A tyrosine on a helix is the landmark of this site on the CarD-like/TRCF RNAP-interacting domain-containing protein from Bacillota. Beside it lie hydrophobic strand residues and a loop near the N-terminus. The binder was a nanobody, numbered here sequentially along its chain. All structures and binding effects were computed rather than measured, and could be mistaken.

Target sequence: MNKPSKSKEEKKDAPQFPTYKGKPLVRCGDVIYYGSMRDKYVIKLEIKSKKRVLDMDVADKVTIQLMYTDPDIRSRKQIVKSSIKDGLYLAMDIADAWLERALAE

Starting nanobody: QVQLQESGGGLVQAGGSLRLSCAAAGRTSSIYTYGWFRQAPGKEREFVGTMSTDGLFLYYADSVKGRFIISRDNAKNTVYLQMNSLKPEDTAVYYCAASREVGKDASYYKYWGQGTQVTVSS

Predicted structure:
Amino acid sequence: MNKPSKSKEEKKDAPQFPTYKGKPLVRCGDVIYYGSMRDKYVIKLEIKSKKRVLDMDVADKVTIQLMYTDPDIRSRKQIVKSSIKDGLYLAMDIADAWLERALAE
Amino acid sequence: QVQLQESGGGLVQAGGSLRLSCAAAGRTSSIYTYGWFRQAPGKEREFVGTMSTDGLFLYYADSVKGRFIISRDNAKNTVYLQMNSLKPEDTAVYYCAASREVGKDASYYKYWGQGTQVTVSS
């Protein structure tokens, strides 16, 4: 399977991803990509642990990685920054700050 | 194209419990996030809590944390707010909201219900 991002295209029937602060969230199992693969950088969030709260499994430890989107960069060099946070909402706040700063440079 | 209807409000004594329901109808596949908000007379609308349909995003306002529990019945497109250890300051009209967008601020929510009154007497 190739990278999920493609050239910009608006289609009436295409499914829409959920968003955070206007940027898409694309989930693949316990991994969430935040932002666009068309940009120079994207955020990779990985849910490392969950805790049971009543009938729900809620994200507990979440790794945040700011990454280059260029597939020709070697994998260990694709990660620009990394952190681990408690819970997905805190992780998203940090992720958005990193991504906005990186895309502004 | 999404309709939300709250129910379950009423009068309850301090220390009591109440469960609100929010039924979603229409194009519910466009919903990723449910939010609960409340508004007391003369006050601005206040965030209560939010939950995504996959359970990944779950957050409560500090004023209700540990007392209120959001849950969901996926089969019925219904989200619930279980309110325990109720206090008179919880008295408000409670609103269910929904969006594809994740967020704690009311501006992130596109669809809103009509509200249900909760009154907590001392």
């Amino acid at each position: 399977m190739n990278k999920p991002s493609k050239s910009k295209e608006e289609k009436k029937d295409a499914p829409q991803f959920p968003t955070y602060k206007g940027k898409p969230l694309v989930r693949c199992g316990d991994v969430i990509y935040y932002g666009s693969m068309r940009d120079k950088y994207v955020i990779k969030l990985e849910i490392k642990s969950k805790k049971r709260v009543l009938d729900m499994d809620v994200a507990d430890k979440v790794t945040i990685q700011l990454m280059y989107t260029d597939p020709d960069i070697r994998s260990r060099k694709q990660i620009v920054k990394s952190s681990i946070k408690d819970g997905l909402y805190l992780a998203m706040d940090i992720a958005d700050a990193w991504l906005e700063r990186a895309l502004a440079e | 194209q999404v309709q939300l209807q709250e129910s379950g409000g009423g009068l309850v004594q301090a220390g009591g419990s109440l469960r609100l329901s929010c039924a979603a109808a229409g194009r519910t596949s466009s919903i990723y996030t449910y939010g609960w908000f409340r508004q007391a007379p003369g006050k601005e609308r206040e965030f209560v809590g939010t939950m995504s349909t996959d359970g990944l995003f779950l957050y409560y306002a500090d004023s209700v944390k540990g007392r209120f529990i959001i849950s969901r019945d996926n089969a019925k497109n219904t989200v619930y707010l279980q309110m325990n250890s109720l206090k008179p300051e919880d008295t408000a009209v409670y609103y269910c909201a929904a969006s594809r967008e994740v967020g704690k601020d009311a501006s992130y929510y596109k669809y809103w219900g009509q509200g249900t009154q909760v009154t907590v007497s001392s």

That tyrosine, the target's Y89, initially touched both CDR2 and CDR3. CDR2 also reached the target's strands, while CDR3 ran along its loop.

The first candidate, L to I at position 56 with V to L at position 102, was predicted to improve binding. In CDR2, I56 kept leucine's contacts with the target's R27, I47 and L88 and added a backbone hydrogen bond to A59. In CDR3, L102 kept its backbone bond to the target's T19 and its packing against Y20 and Y89, and also reached L25, which binder F57 let go. The pair became the working design, though their contributions could not be separated here.

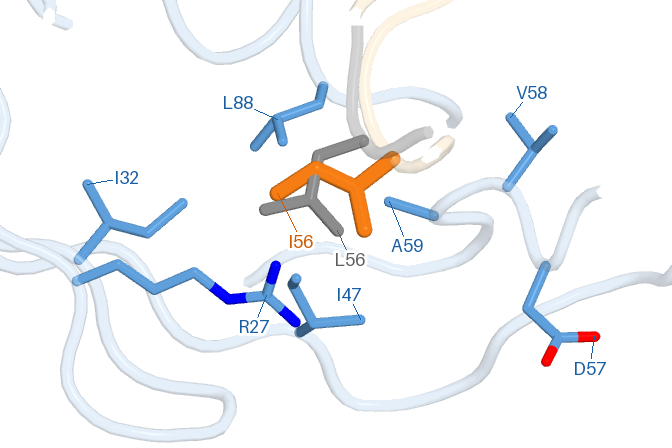
L to I at position 56 near target R27, I47, A59 and L88, with the old side chain gray, the new one orange and target residues blue. Each close-up shows one of several predicted models, with close polar atoms joined by dashes; only those that persist from model to model count as bonds in the text.

K to R at position 104 was evaluated next, and the prediction was strongly favorable. This CDR3 lysine had lain against the target's Y89 and formed a salt bridge with D93. Arginine did both and also hydrogen-bonded to Y20, probably because its broad guanidinium group can serve several partners. It was kept.

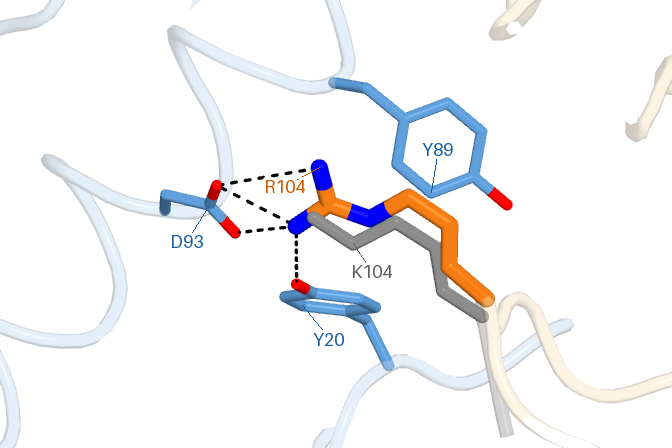
K to R at position 104, with target Y20, Y89 and D93.

Carrying L to D at position 102, the binder was predicted to bind far worse than the working design. No reliable complex emerged. Leucine had nestled among the target's Y20, L25 and Y89, where burying a carboxylate would likely be costly.

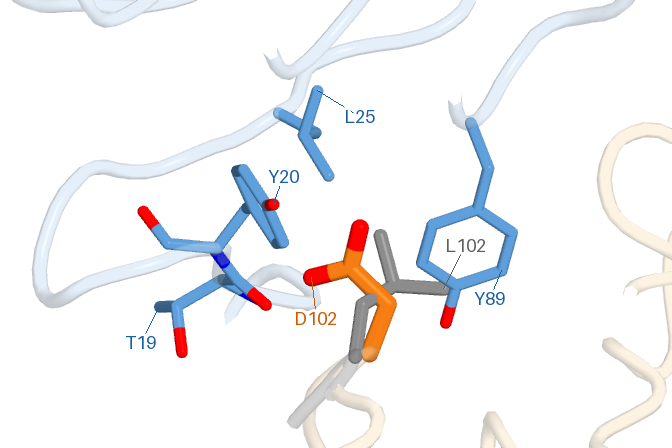
L to D at position 102, laid onto the earlier pose, with target Y20, L25 and Y89.

T to V at position 33 with I to E at position 56 sharply impaired predicted binding. The binder's placement became uncertain. T33 in CDR1 had only grazed the target's Y89, whereas I56 had rested on I47 and L88. Charge on that greasy patch is the likelier culprit, although neither mutation was tested alone.

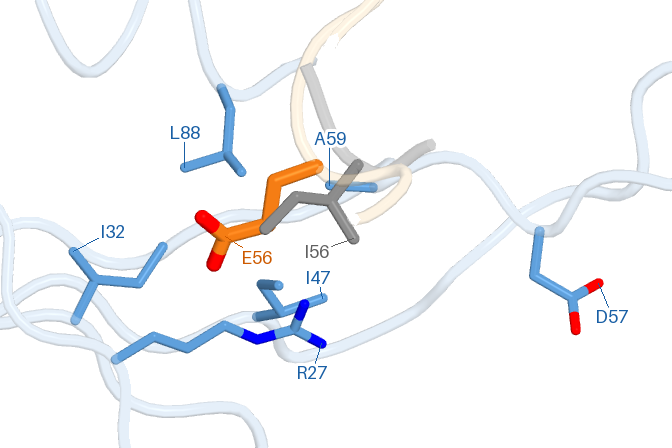
I to E at position 56, laid onto the earlier pose, with target R27, I47 and L88.

For F to K at position 57 with L to W at position 58, the computed verdict was strongly unfavorable. In CDR2, F57 had covered the target's I32, L88, Y89 and M92, and L58 had met the target's V58. Losing the ring, adding bulk next door, or both could explain why the model found no convincing fit.

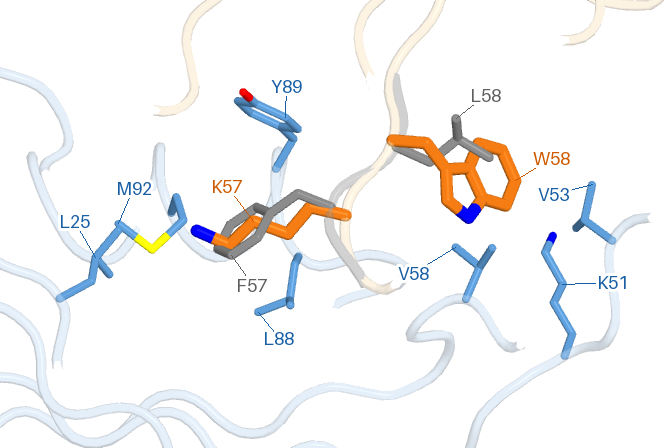
F to K at position 57 and L to W at position 58, laid onto the earlier pose, with target V58, L88, Y89 and M92.

With L to T at position 58, the binder was expected to bind much more weakly. Threonine still touched the target's V58, and binder F57 regained L25, so the contacts do not explain the drop. A hydroxyl may simply suit this nonpolar spot poorly.

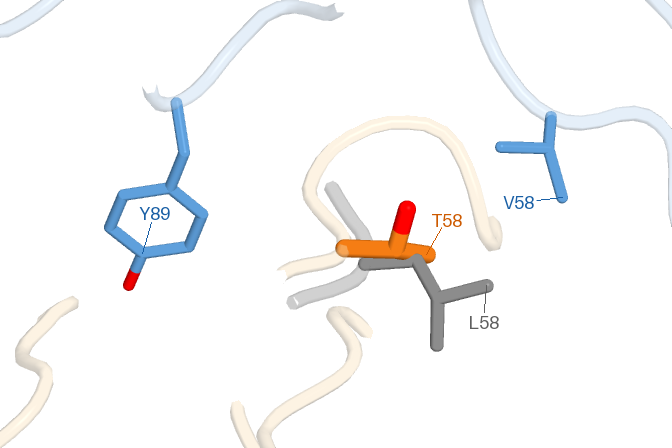
L to T at position 58, with target V58 and Y89.

Y to K at position 32 with R to K at position 100 greatly weakened predicted binding. Y32 in CDR1 had leaned on the target's P18, while R100 in CDR3 had hydrogen-bonded to Q16 and lain along F17 and P18. The lysines gave no dependable pose. Flat groups may suit this loop better, but the loss cannot be assigned to either position.

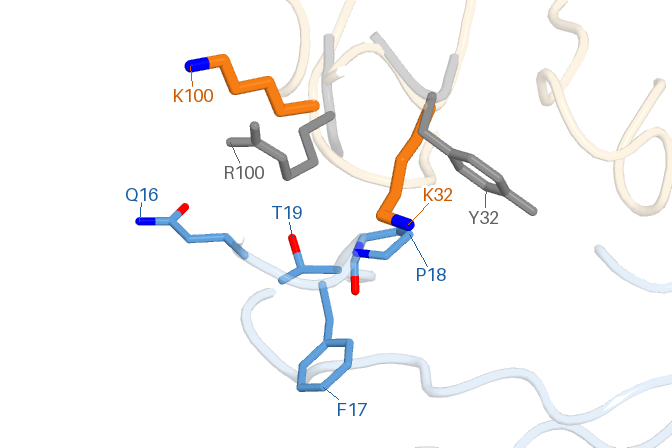
Y to K at position 32 and R to K at position 100, laid onto the earlier pose, with target Q16, F17 and P18.

G to M at position 103 was assessed, and the prediction was heavily against it. This CDR3 glycine had hydrogen-bonded through its backbone to the target's Y89. Methionine left the complex unsettled, perhaps because that close approach needs glycine's small size or backbone freedom.

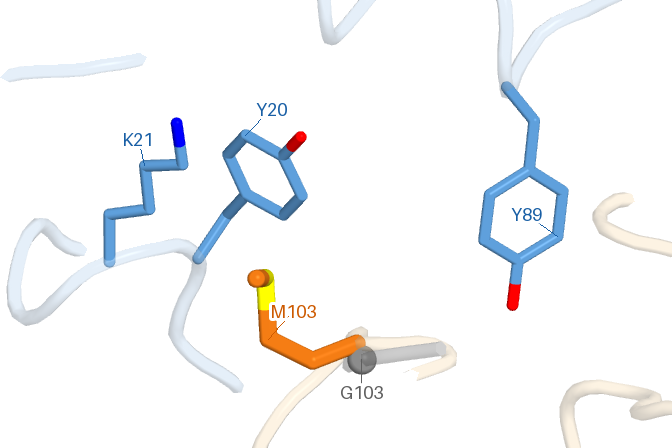
G to M at position 103, with target Y20, K21 and Y89.

Carrying L to F at position 102, the binder was modelled as binding far worse. It had no trustworthy pose. Taken with the aspartate result, this suggests that the space among the target's Y20, L25 and Y89 selects for shape as well as hydrophobicity.

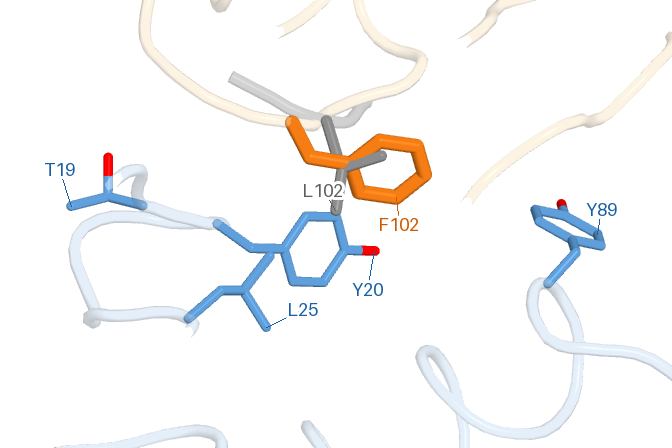
L to F at position 102, with target T19, Y20, L25 and Y89.

E to D at position 101 improved predicted binding. The CDR3 glutamate had only brushed the target's T19, whereas aspartate settled against it and hydrogen-bonded to both its backbone and side chain. One methylene less apparently placed the carboxylate better. The mutation joined the working design, even though binder R100 lost a hydrogen bond to the target's Q16.

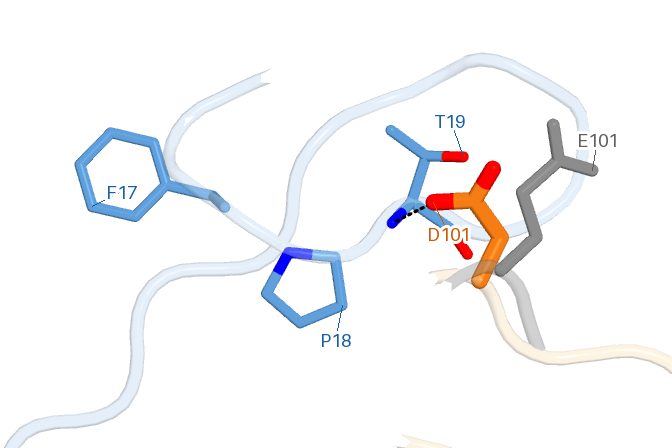
E to D at position 101, with target F17, P18 and T19.

For G to A at position 55 with L to V at position 58, the computed call was favorable. G55 in CDR2 had hardly reached the target's D57 and V58. Alanine packed against the target's M56, as framework S71 now did too, and the new valine kept contact with the target's V58. Both mutations were carried forward, with the credit unresolved. Valine is shaped like threonine, which fits the idea that polarity was the earlier problem at 58.

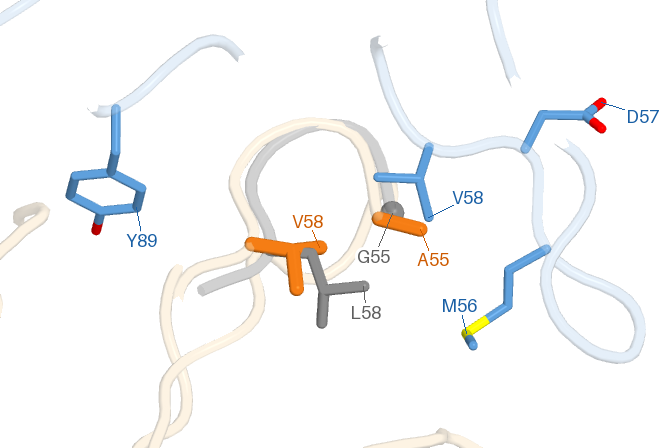
G to A at position 55 and L to V at position 58, with target M56, D57 and V58.

With D to F at position 54 and V to A at position 58, the binder was predicted to bind far worse. No clear docking remained. Phenylalanine could not replace the salt bridge from D54 in CDR2 to the target's R27, and alanine offered less surface to the target's V58. Either could have mattered.

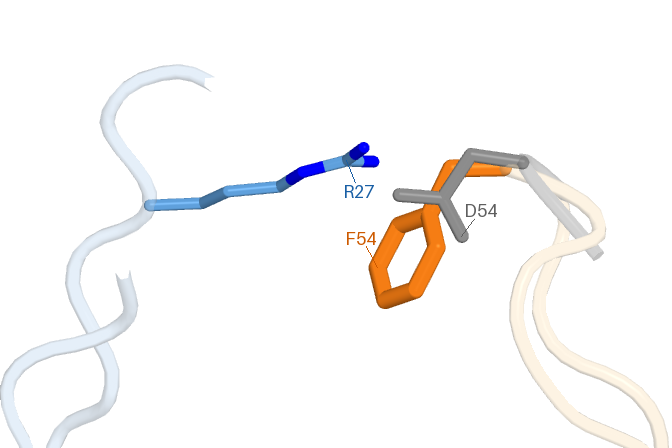
D to F at position 54, laid onto the earlier pose, with target R27.

I to L at position 56 left predicted binding about where it was. The restored leucine touched the target's R27 and I47 but not L88. Isoleucine stayed, though the tie hints that the first candidate's gain owed more to L102.

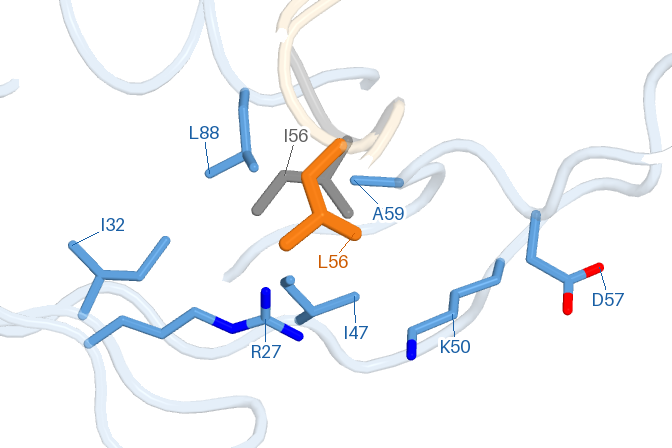
I to L at position 56, with target R27, I47 and L88.

D to K at position 54 was evaluated, and the forecast was strongly unfavorable. The model could not place the binder with confidence. Lysine presumably turned an attraction to the target's R27 into repulsion, and this time position 54 alone was responsible.

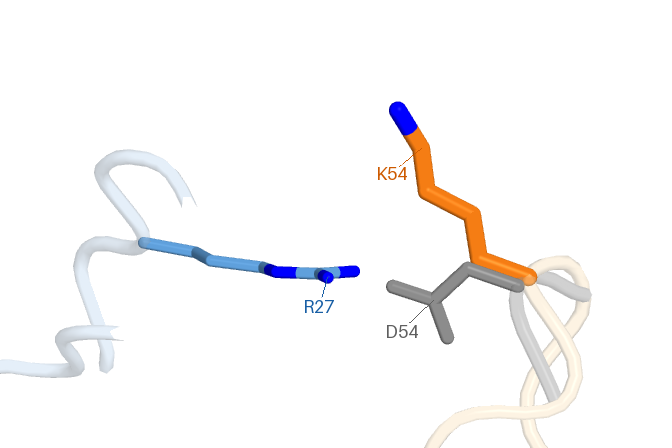
D to K at position 54, laid onto the earlier pose, with target R27.

Carrying I to H at position 56 and R to K at position 104, the binder was expected to bind much worse. Its pose was unreliable. Histidine brought polarity to a position facing the target's I47 and L88, while lysine had previously lacked arginine's bond to Y20. Both plausibly contributed.

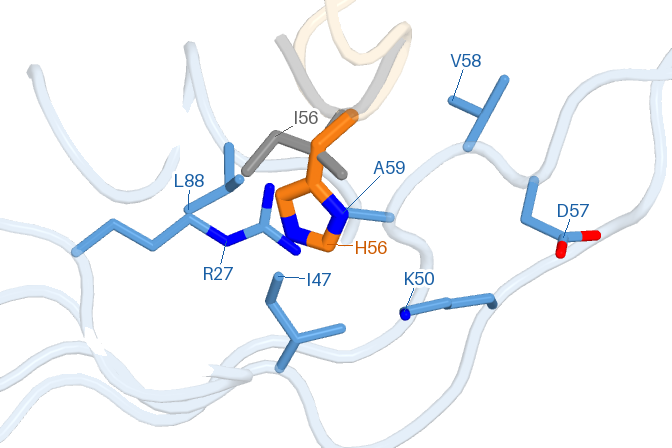
I to H at position 56, laid onto the earlier pose, with target R27, I47 and L88.

R to K at position 27 of the binder made little difference to predicted binding. Neither side chain at this CDR1 position touched the target consistently, so there was probably little to gain or lose. Arginine remained.

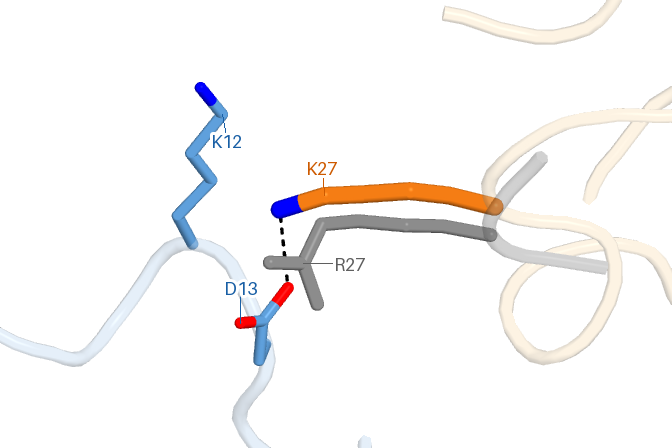
R to K at binder position 27, with target K12 and D13.

For D to G at position 101, the computed call was strongly unfavorable. Glycine only skimmed the target's P18 and T19, and the hydrogen bonds to T19 disappeared, supporting the view that the short carboxylate anchored CDR3.

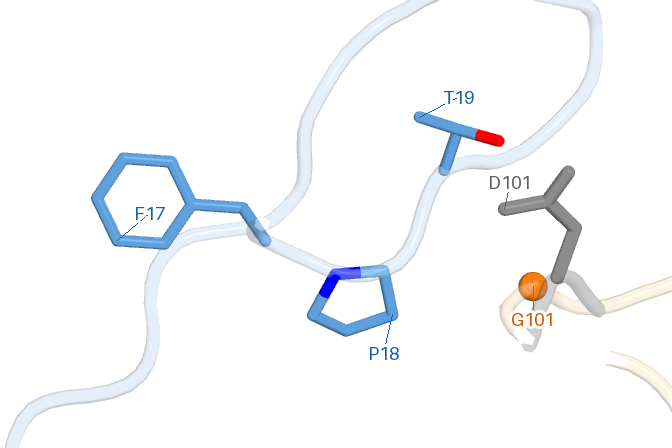
D to G at position 101, with target F17, P18 and T19.

The best design overall carried A55, I56, V58, D101, L102 and R104. It had a confidently modelled interface and was predicted to bind far better than the starting nanobody.

Final sequence: QVQLQESGGGLVQAGGSLRLSCAAAGRTSSIYTYGWFRQAPGKEREFVGTMSTDAIFVYYADSVKGRFIISRDNAKNTVYLQMNSLKPEDTAVYYCAASRDLGRDASYYKYWGQGTQVTVSS

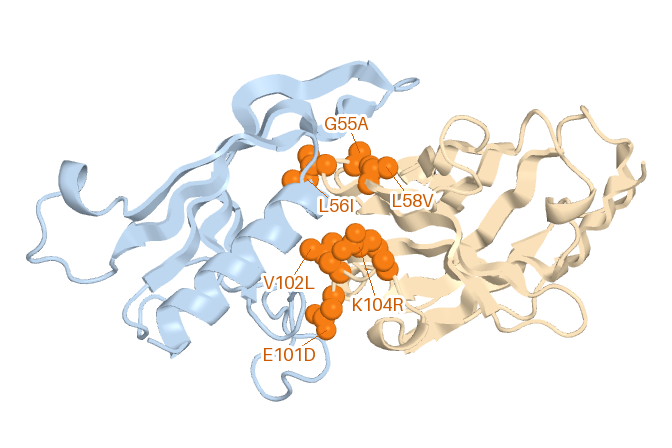
The final complex, with the target pale blue, the binder pale orange and side chains that differ from the start as orange spheres.

In CDR2, the predictions favored hydrophobic packing beside a salt bridge: aspartate at 54 for the target's R27, isoleucine or leucine at 56 against I47, and valine or leucine at 58 against the target's V58. The best design also had A55 against the target's M56 and F57 across I32, L88, Y89 and M92, though neither was tested alone.

In CDR3, they favored aspartate at 101 for the target's T19, leucine at 102 among Y20, L25 and Y89, glycine at 103 beside Y89, and arginine at 104 linking Y20, Y89 and D93. They argued against positive charge at 54, threonine at 58, glycine at 101, aspartate or phenylalanine at 102 and bulk at 103. Less certainly, since those mutations came in pairs, they also disfavored polar groups at 56 and 57 and lysines at 32 and 100.